Designing a Minibinder for a YdcF Family Protein

The surface this binder covers is built around one helix of the target, a YdcF family protein from the DPANN group. The helix exposes aromatic and aliphatic side chains among charged ones, and polar loops lie beside it. The binder is a helical minibinder of 76 residues. Its structures are predicted, and every change in binding comes from a computational model's assessment of those structures, with nothing measured.

Target sequence: MSKTKSVLIVLGCQPNSDGRPSNLMVNRVRKAVQLYRKNSYSKVIFSGGPGRFPVPESEIMRVMTLRFIPDKDIIVEKNSRDTLHNALFCWELIKDLHPKKITIITSEWHMPRTKFIFRKTYAHLESSLIFEPVTDNIDDIEMAFRKVKEFVLLSWLKVFGIR

Starting design: DDDDDDERRREIRELHMQALALMERLKARGGPLGPSGDDDDDDVAAAIAALTEEDKRFLRRAYRVFMENFGDAYDN

In silico complex, binder last:
Amino acid sequence: MSKTKSVLIVLGCQPNSDGRPSNLMVNRVRKAVQLYRKNSYSKVIFSGGPGRFPVPESEIMRVMTLRFIPDKDIIVEKNSRDTLHNALFCWELIKDLHPKKITIITSEWHMPRTKFIFRKTYAHLESSLIFEPVTDNIDDIEMAFRKVKEFVLLSWLKVFGIR
Amino acid sequence: DDDDDDERRREIRELHMQALALMERLKARGGPLGPSGDDDDDDVAAAIAALTEEDKRFLRRAYRVFMENFGDAYDN
Repeated sequence: MSKTKSVLIVLGCQPNSDGRPSNLMVNRVRKAVQLYRKNSYSKVIFSGGPGRFPVPESEIMRVMTLRFIPDKDIIVEKNSRDTLHNALFCWELIKDLHPKKITIITSEWHMPRTKFIFRKTYAHLESSLIFEPVTDNIDDIEMAFRKVKEFVLLSWLKVFGIR
Repeated sequence: DDDDDDERRREIRELHMQALALMERLKARGGPLGPSGDDDDDDVAAAIAALTEEDKRFLRRAYRVFMENFGDAYDN
């Protein structure tokens, strides 16, 4: 019986308009490095495609971590355009590892929709899902906007299903 | 019991419809409605910059009501 294999998935977010890491992205990457130092992961997956900036979010996050996480331990998932893609495309990259534990990092305000999507799409896996929220220091109007938007999107998914 | 639940459900539906209307109005600047979404900080920054004071009051109220009635969505 092989030892427990664990993977760490870090959901991307947009960089600043000039391509530098946004504060949201820095917070997620910092959490990923903290967990990597304290735990043994077979792989760390950075997940996110290009958005407004042509370099994929996942590649930006990878470059941020190369001083802390060996490149051989990193998988870049660079084709996702939404959270459903994050779940589906990351699974295609890690399924042959047969992970027993899958840890997902994203911002606290995004976590409800992330939990719903990953629990649903990974429902038939034997893997345990661990969700690691990251607290962001954003002002109250931005937080309200993000959480209201997330609530609307999550409500849509609960009514109409994922897809 | 039923009267209180109906009033609460009605308020939540009204706030949800107002939130959808707000998102639709801001969509004119490039954001899609629907189950797809991203964490685009620049799109959010543009959306925030376009909010009127009335929009901000609405968002604070909607956030409070949603969190009071659907805290489970953010706790689980």

At the start, all three binder helices meet at target Phe145, through Met23, Leu26, Val44, Ala47, Ile48 and Leu59. Binder Phe66 and Phe70 cover target Phe151. Salt bridges join binder Asp41, Asp42 and Arg60 to target Arg146, Arg52 and Asp140, respectively. Each candidate is made from the best design so far, and its changes are carried forward only if it improves on that design.

We begin with Lys56Gly/Phe66Tyr, both in helix 3. The lysine rests against target Ile141, and the phenylalanine against target Val148 and Phe151. The predicted result is a loss of binding relative to the starting design. The variant cannot be placed reliably, so its contacts are unknown. Glycine may loosen the helix, or the new hydroxyl may be costly to bury, and the pair does not tell us which.

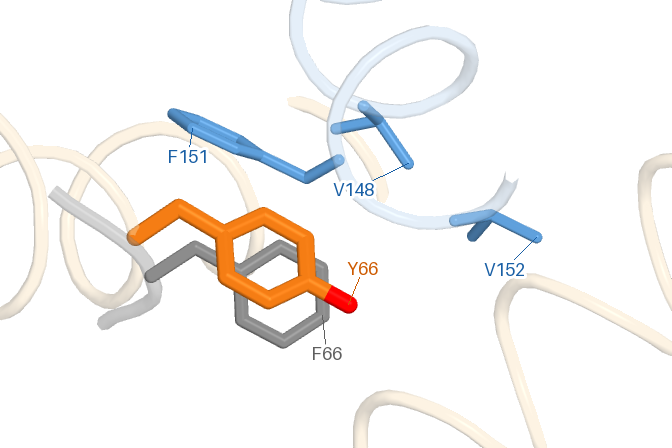
Phe66Tyr beside target Val148, Phe151 and Val152, with the old side chain gray, the new one orange and target residues blue. Dashes in these pictures mark polar contacts in a single prediction; the text follows the consensus of the predictions, so the two can differ.

Leu51Arg/Ala73Gly changes a loop leucine that grazes target Ile141 and a helix 3 alanine with no stable contact. Computationally, this candidate binds comparably to the starting design. It adopts a different pose, with Arg51 just reaching target Lys158 and Gly73 still without a partner. Probably neither original side chain contributes much here.

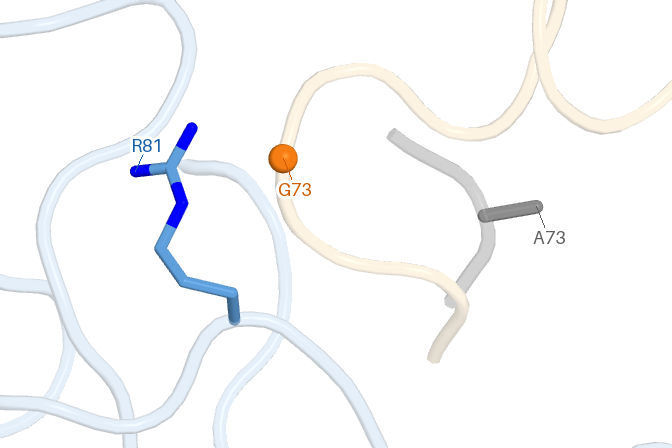
Ala73Gly and target Arg81, with the old binder superimposed on the new pose.

Ala19Asn/Lys56Tyr alters a helix 1 alanine lying lightly against target Val148 and Val152, along with the lysine on target Ile141. The pair is predicted to disfavor binding strongly, and no dependable complex emerges. A polar amide facing two valines is a plausible cause, although the bulky tyrosine could also be responsible.

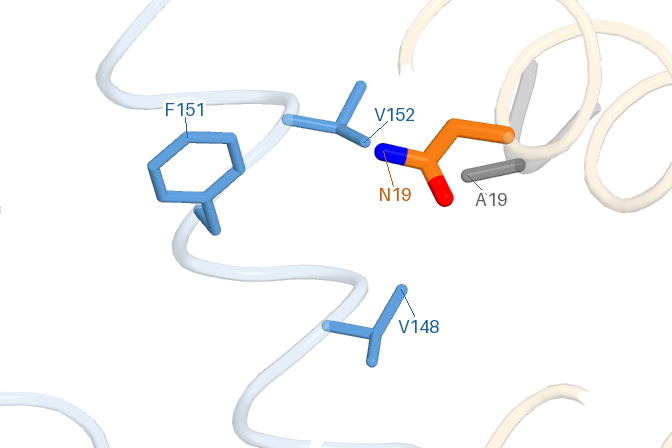
Ala19Asn near target Val148, Phe151 and Val152, with the variant superimposed on the earlier pose.

Gly37Asp lies in the loop before helix 2, where the glycine brushes target Arg81, Asp82 and Leu153. When binding is modelled, the result is a loss, and the binder's placement is uncertain. The loop may need glycine's flexibility, or the added carboxylate may be repelled by target Asp82.

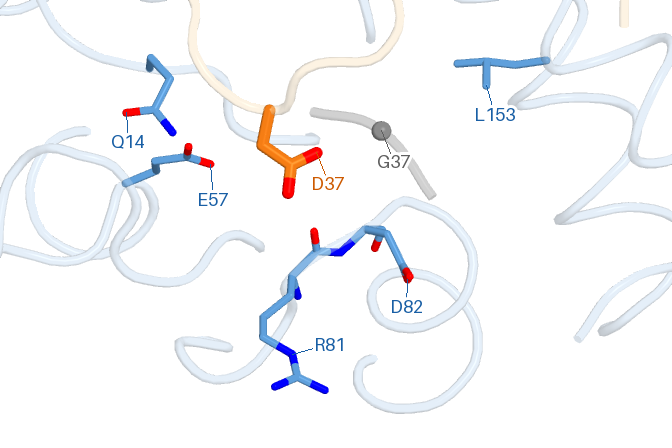
Gly37Asp overlaid on the earlier pose, among target Gln14, Arg81, Asp82 and Leu153.

Leu20Arg/Leu59Gly replaces a helix 1 leucine at the edge of target Val152 and a helix 3 leucine seated on target Phe145 and Val148. In the computation, this candidate binds far less favorably than the starting design and finds no convincing orientation. Removing Leu59 probably leaves a hole in the hydrophobic interface, but the charge introduced at position 20 may share the blame.

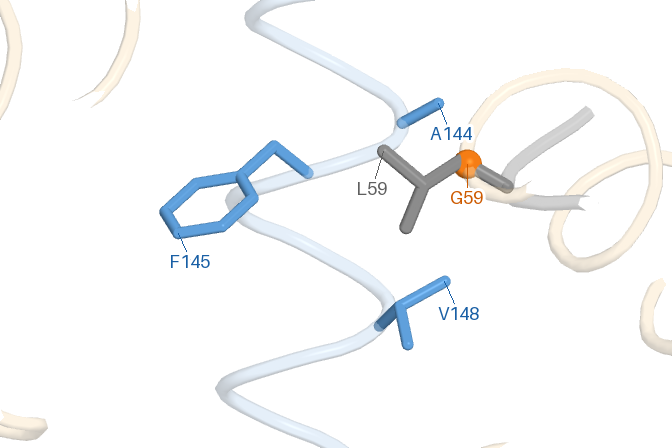
Leu59Gly overlaid on the earlier pose, facing target Ala144, Phe145 and Val148.

Ala62Glu changes a helix 3 residue in faint contact with target Val148. It is predicted to disfavor binding. There is no trustworthy structure to inspect, but a long, charged side chain would be expected to fit poorly beside this nonpolar patch.

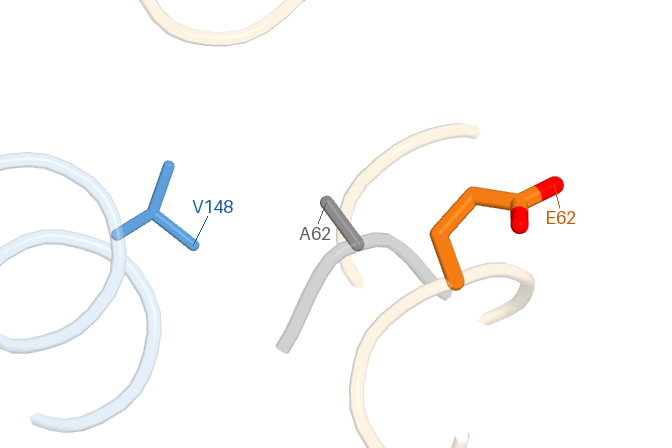
Ala62Glu next to target Val148, with the variant set onto the earlier pose.

Asp40Ser/Asp43Glu falls in the acidic stretch where the loop enters helix 2. Asp40 lies against target Gln14, while Asp43 has no consistent partner. The predicted result is a large gain in binding, and this becomes the best design so far. Ser40 lightly meets target Gln14, Pro15, Asn16 and Arg146, and Glu43 just reaches target Gln14 and Arg52. Such faint contacts hardly explain the gain. Thinning the crowded negative charge may let the loop settle, and glutamate has more reach toward the arginine, but neither change can be credited alone.

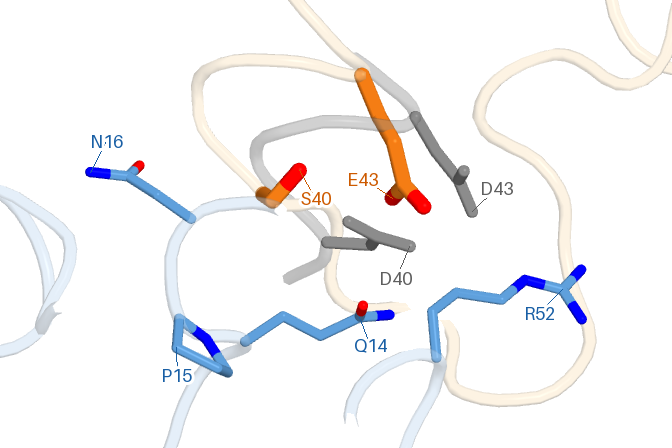
Asp40Ser/Asp43Glu with target Gln14, Pro15, Asn16 and Arg52.

Tyr74Phe removes the hydroxyl from a ring at the end of helix 3 that leans on target Pro112. Computationally, it binds comparably to the best design so far. Phe74 keeps the proline contact and adds target Phe151, while binder Asp75 gains a backbone hydrogen bond to target Lys115. The hydroxyl seems dispensable in this design.

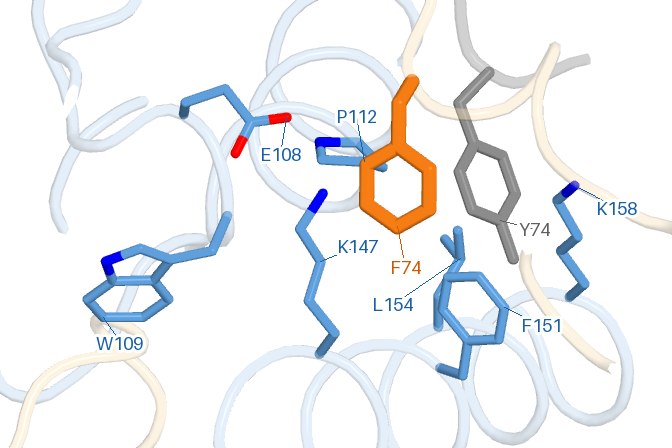
Tyr74Phe among target Glu108, Trp109, Pro112, Lys147 and Phe151.

Pro32Lys replaces a loop proline that has no lasting contact with the target. Its predicted influence on binding is neutral. Backbone hydrogen bonds appear from Lys32 to target Arg52 and from binder Asn76 to target Lys115. Exposed hydrogen bonds compete with water, which may be why they bring no net benefit.

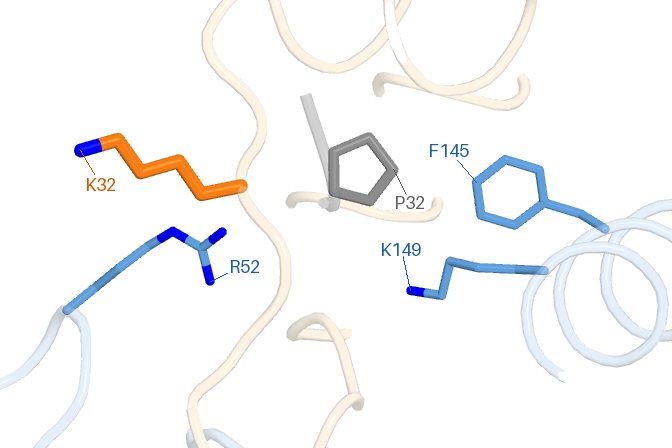
Pro32Lys with target Arg52, Phe145 and Lys149.

Asp41Gly acts at the start of helix 2, where the aspartate now hydrogen bonds to the backbone of target Asn23 and sits near the like charge of target Glu142. Modelled binding shows a large loss. Gly41 only skims target Arg146, and new hydrogen bonds from binder Tyr74 and Asp75 to target Lys147 and Lys115 do not compensate. The aspartate probably anchors this region despite the nearby charge, and glycine may also fray the helix.

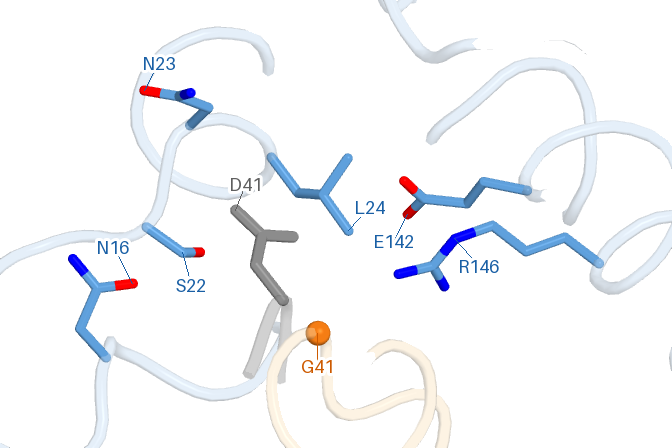
Asp41Gly with target Asn23, Glu142 and Arg146 among its neighbors.

Val44Ile/Leu59Tyr enlarges two central residues: the helix 2 valine against target Glu142 and Arg146, and the leucine on target Phe145 and Val148. The candidate is computed to bind less favorably than the best design so far. Both new residues keep those partners, and Ile44 adds target Phe145, but binder Met23 loses its contact with that ring. Binder Asp75 also approaches the like charge of target Glu108. Crowding is a reasonable explanation, though we cannot assign it to either change.

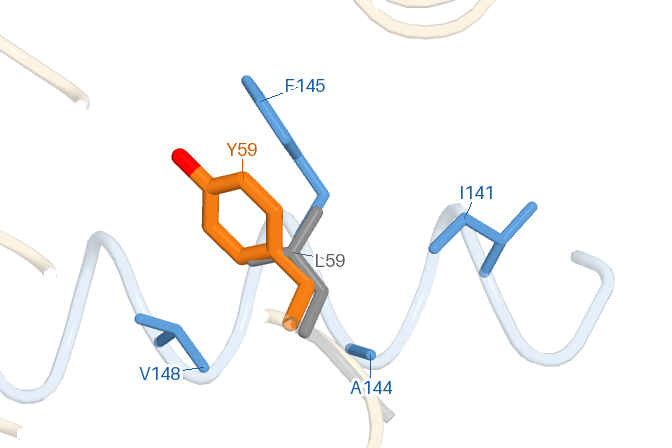
Leu59Tyr facing target Ile141, Ala144, Phe145 and Val148.

Lys56Gln removes the charge from the side chain lying on target Ile141. The change is predicted to be neutral for binding. Glutamine makes the same contact, which suggests that the methylene groups matter more here than the charge.

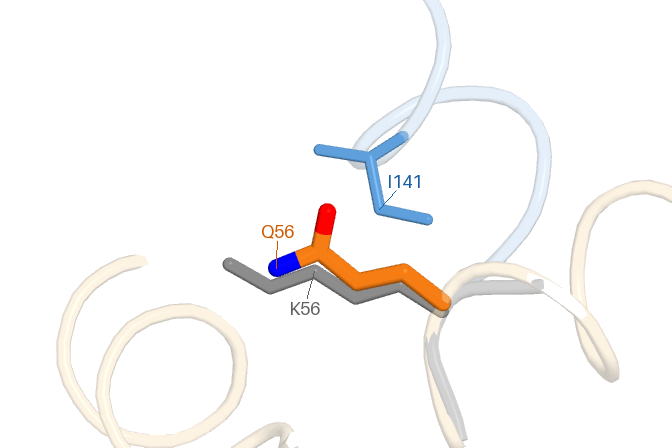
Lys56Gln beside target Ile141.

Asp38Tyr/Asp41Ser replaces two aspartates. Asp38, in the loop, contacts target Cys13 and makes a backbone hydrogen bond to target Gln14, while Asp41 bonds to the backbone of target Asn23. The prediction is a loss of binding. Neither new residue holds a steady contact, and binder Met23 comes away from target Phe145. This agrees with an anchoring role for Asp41, although position 38 may contribute too.

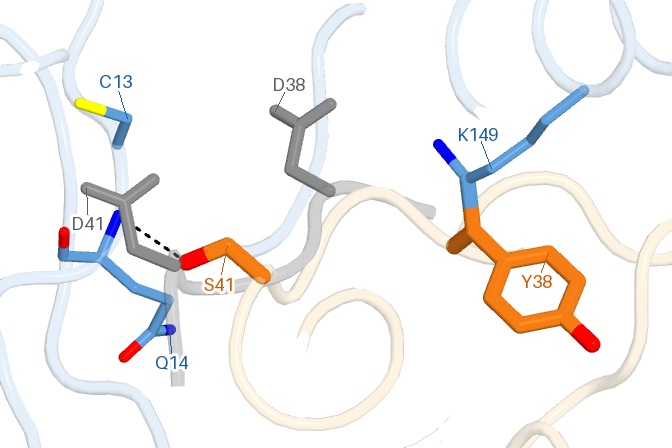
Asp38Tyr/Asp41Ser with target Cys13, Gln14 and Lys149, the old binder superimposed on the new pose.

Arg60Phe replaces the helix 3 arginine that pairs with target Asp140 and lies along target Ile141. Computationally, this candidate binds far less favorably. The ring touches target Asp140, Ile141 and Ala144, and binder Asp39 gains a backbone hydrogen bond to target Arg146. The salt bridge is gone, however, and extra packing is probably a poor exchange for a carboxylate's charged partner.

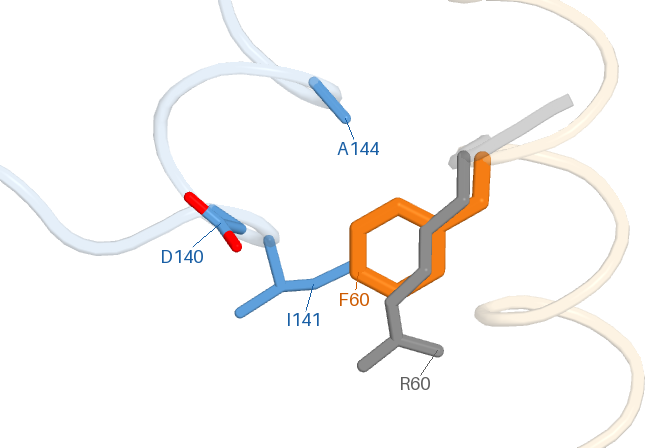
Arg60Phe against target Asp140, Ile141 and Ala144.

Phe70Ile changes a helix 3 ring resting on target Phe151. In the model, it has a neutral influence on binding. Isoleucine keeps that contact, binder Ile12 joins it, binder Met23 reaches target Val148, and binder Gly37 makes a backbone hydrogen bond to target Lys149. A nonaromatic hydrophobic residue appears sufficient, perhaps because its neighbors adjust.

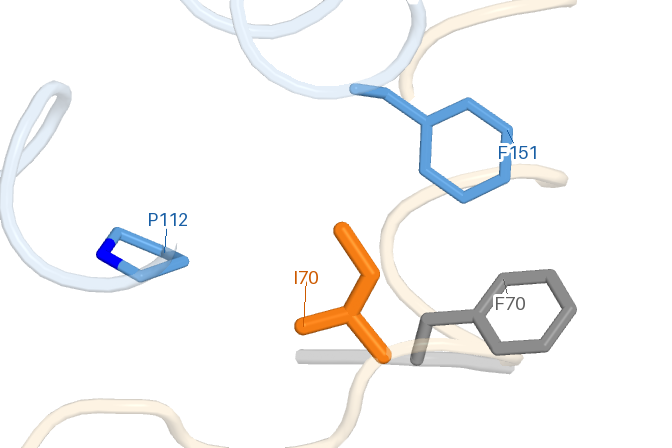
Phe70Ile with target Pro112 and Phe151.

Tyr74Asp puts a short acid in place of the ring on target Pro112. Predicted binding is on a par with the best design so far. Asp74 only grazes target Pro112 and Arg119, while binder Ser36 picks up target Asp82. The ring evidently adds little in this pose, or the new contact offsets its loss.

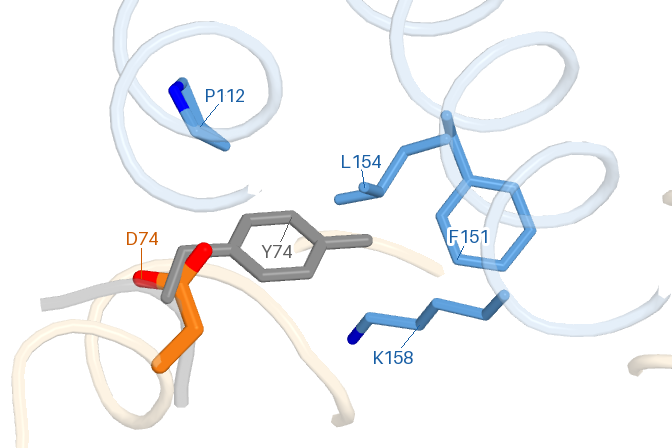
Tyr74Asp with target Pro112, Phe151, Leu154 and Lys158.

Tyr63His shrinks a ring in the middle of helix 3 that lies on target Ala144 and Lys147. Computationally, the candidate binds more favorably, and His63 is carried forward with Ser40 and Glu43. Histidine has the same partners, and binder Asp75 gains a backbone hydrogen bond to target Lys115. That bond also appears in candidates that do not improve, so the contacts leave the gain unexplained. The smaller ring may let the helix seat better.

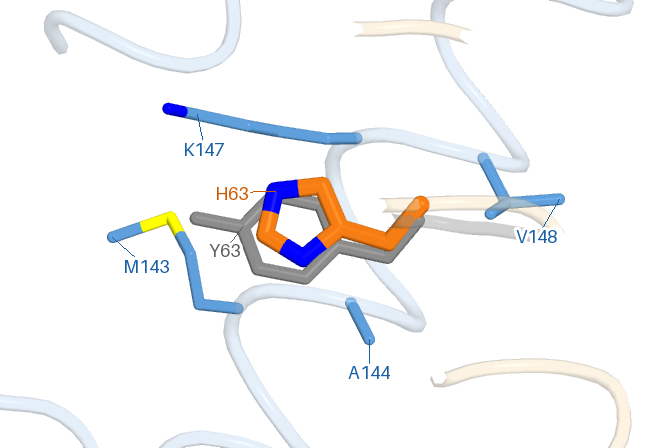
Tyr63His facing target Met143, Ala144, Lys147 and Val148.

Tyr74Phe is now tried in the His63 design. Here the tyrosine nestles among target Glu108, Trp109, Pro112 and Lys147, hydrogen bonds to the backbone of Trp109, and uses its own backbone to bond to target Lys115. The change is predicted to disfavor binding. The pose shifts, leaving Phe74 on target Pro112 and Phe151, and binder Ala73 loses the proline. Binder Asp38 gains contacts with target Cys13 and Trp109 and a salt bridge to target Arg28, without making up the difference. The same change is neutral in the earlier design, so the hydroxyl probably matters once it sits in this site.

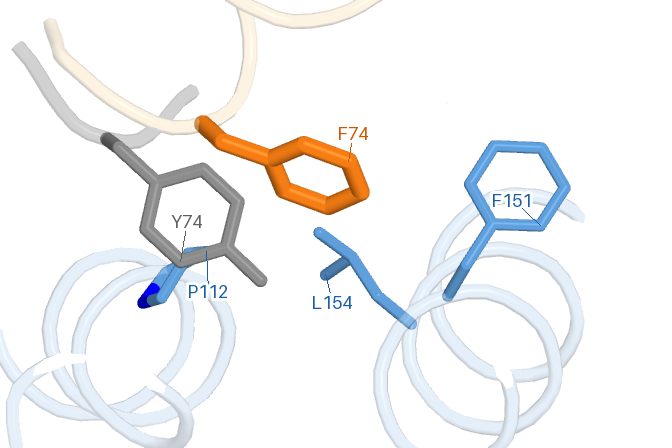
Tyr74Phe with target Pro112, Phe151 and Leu154, the old binder superimposed on the new pose.

The best design overall carries Asp40Ser/Asp43Glu/Tyr63His. It is predicted to bind far better than the start, and its interface is modelled with confidence.

Final design: DDDDDDERRREIRELHMQALALMERLKARGGPLGPSGDDSDDEVAAAIAALTEEDKRFLRRAHRVFMENFGDAYDN

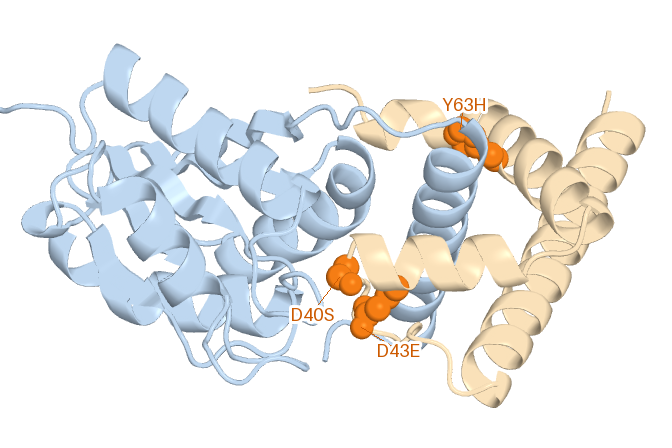
The whole final complex, with the target pale blue, the binder pale orange and the side chains that differ from the start as orange spheres.

For this target, the predictions favor a closely fitted hydrophobic center. Binder Met23, Leu26, Leu33, Val44, Ala47 and Leu59 surround target Phe145, while binder Leu20, Phe66 and Phe70 cover target Val148, Phe151 and Val152. Beside them, the binder does better with alanine than glutamate at 62 and with histidine than tyrosine at 63, and it tolerates glutamine at 56 and isoleucine at 70.

Around that center, the predictions favor specific polar partners: Arg60 for target Asp140, Asp41 for target Asn23 and Arg146, the Ser40/Glu43 pair near the target's loops and, with His63 present, Tyr74 for the backbone of target Trp109. They argue against removing those anchors or putting an acid at binder position 37. Less certainly, since the evidence comes from paired changes, they also argue against hollowing out or overfilling the hydrophobic center, or adding polar groups to it.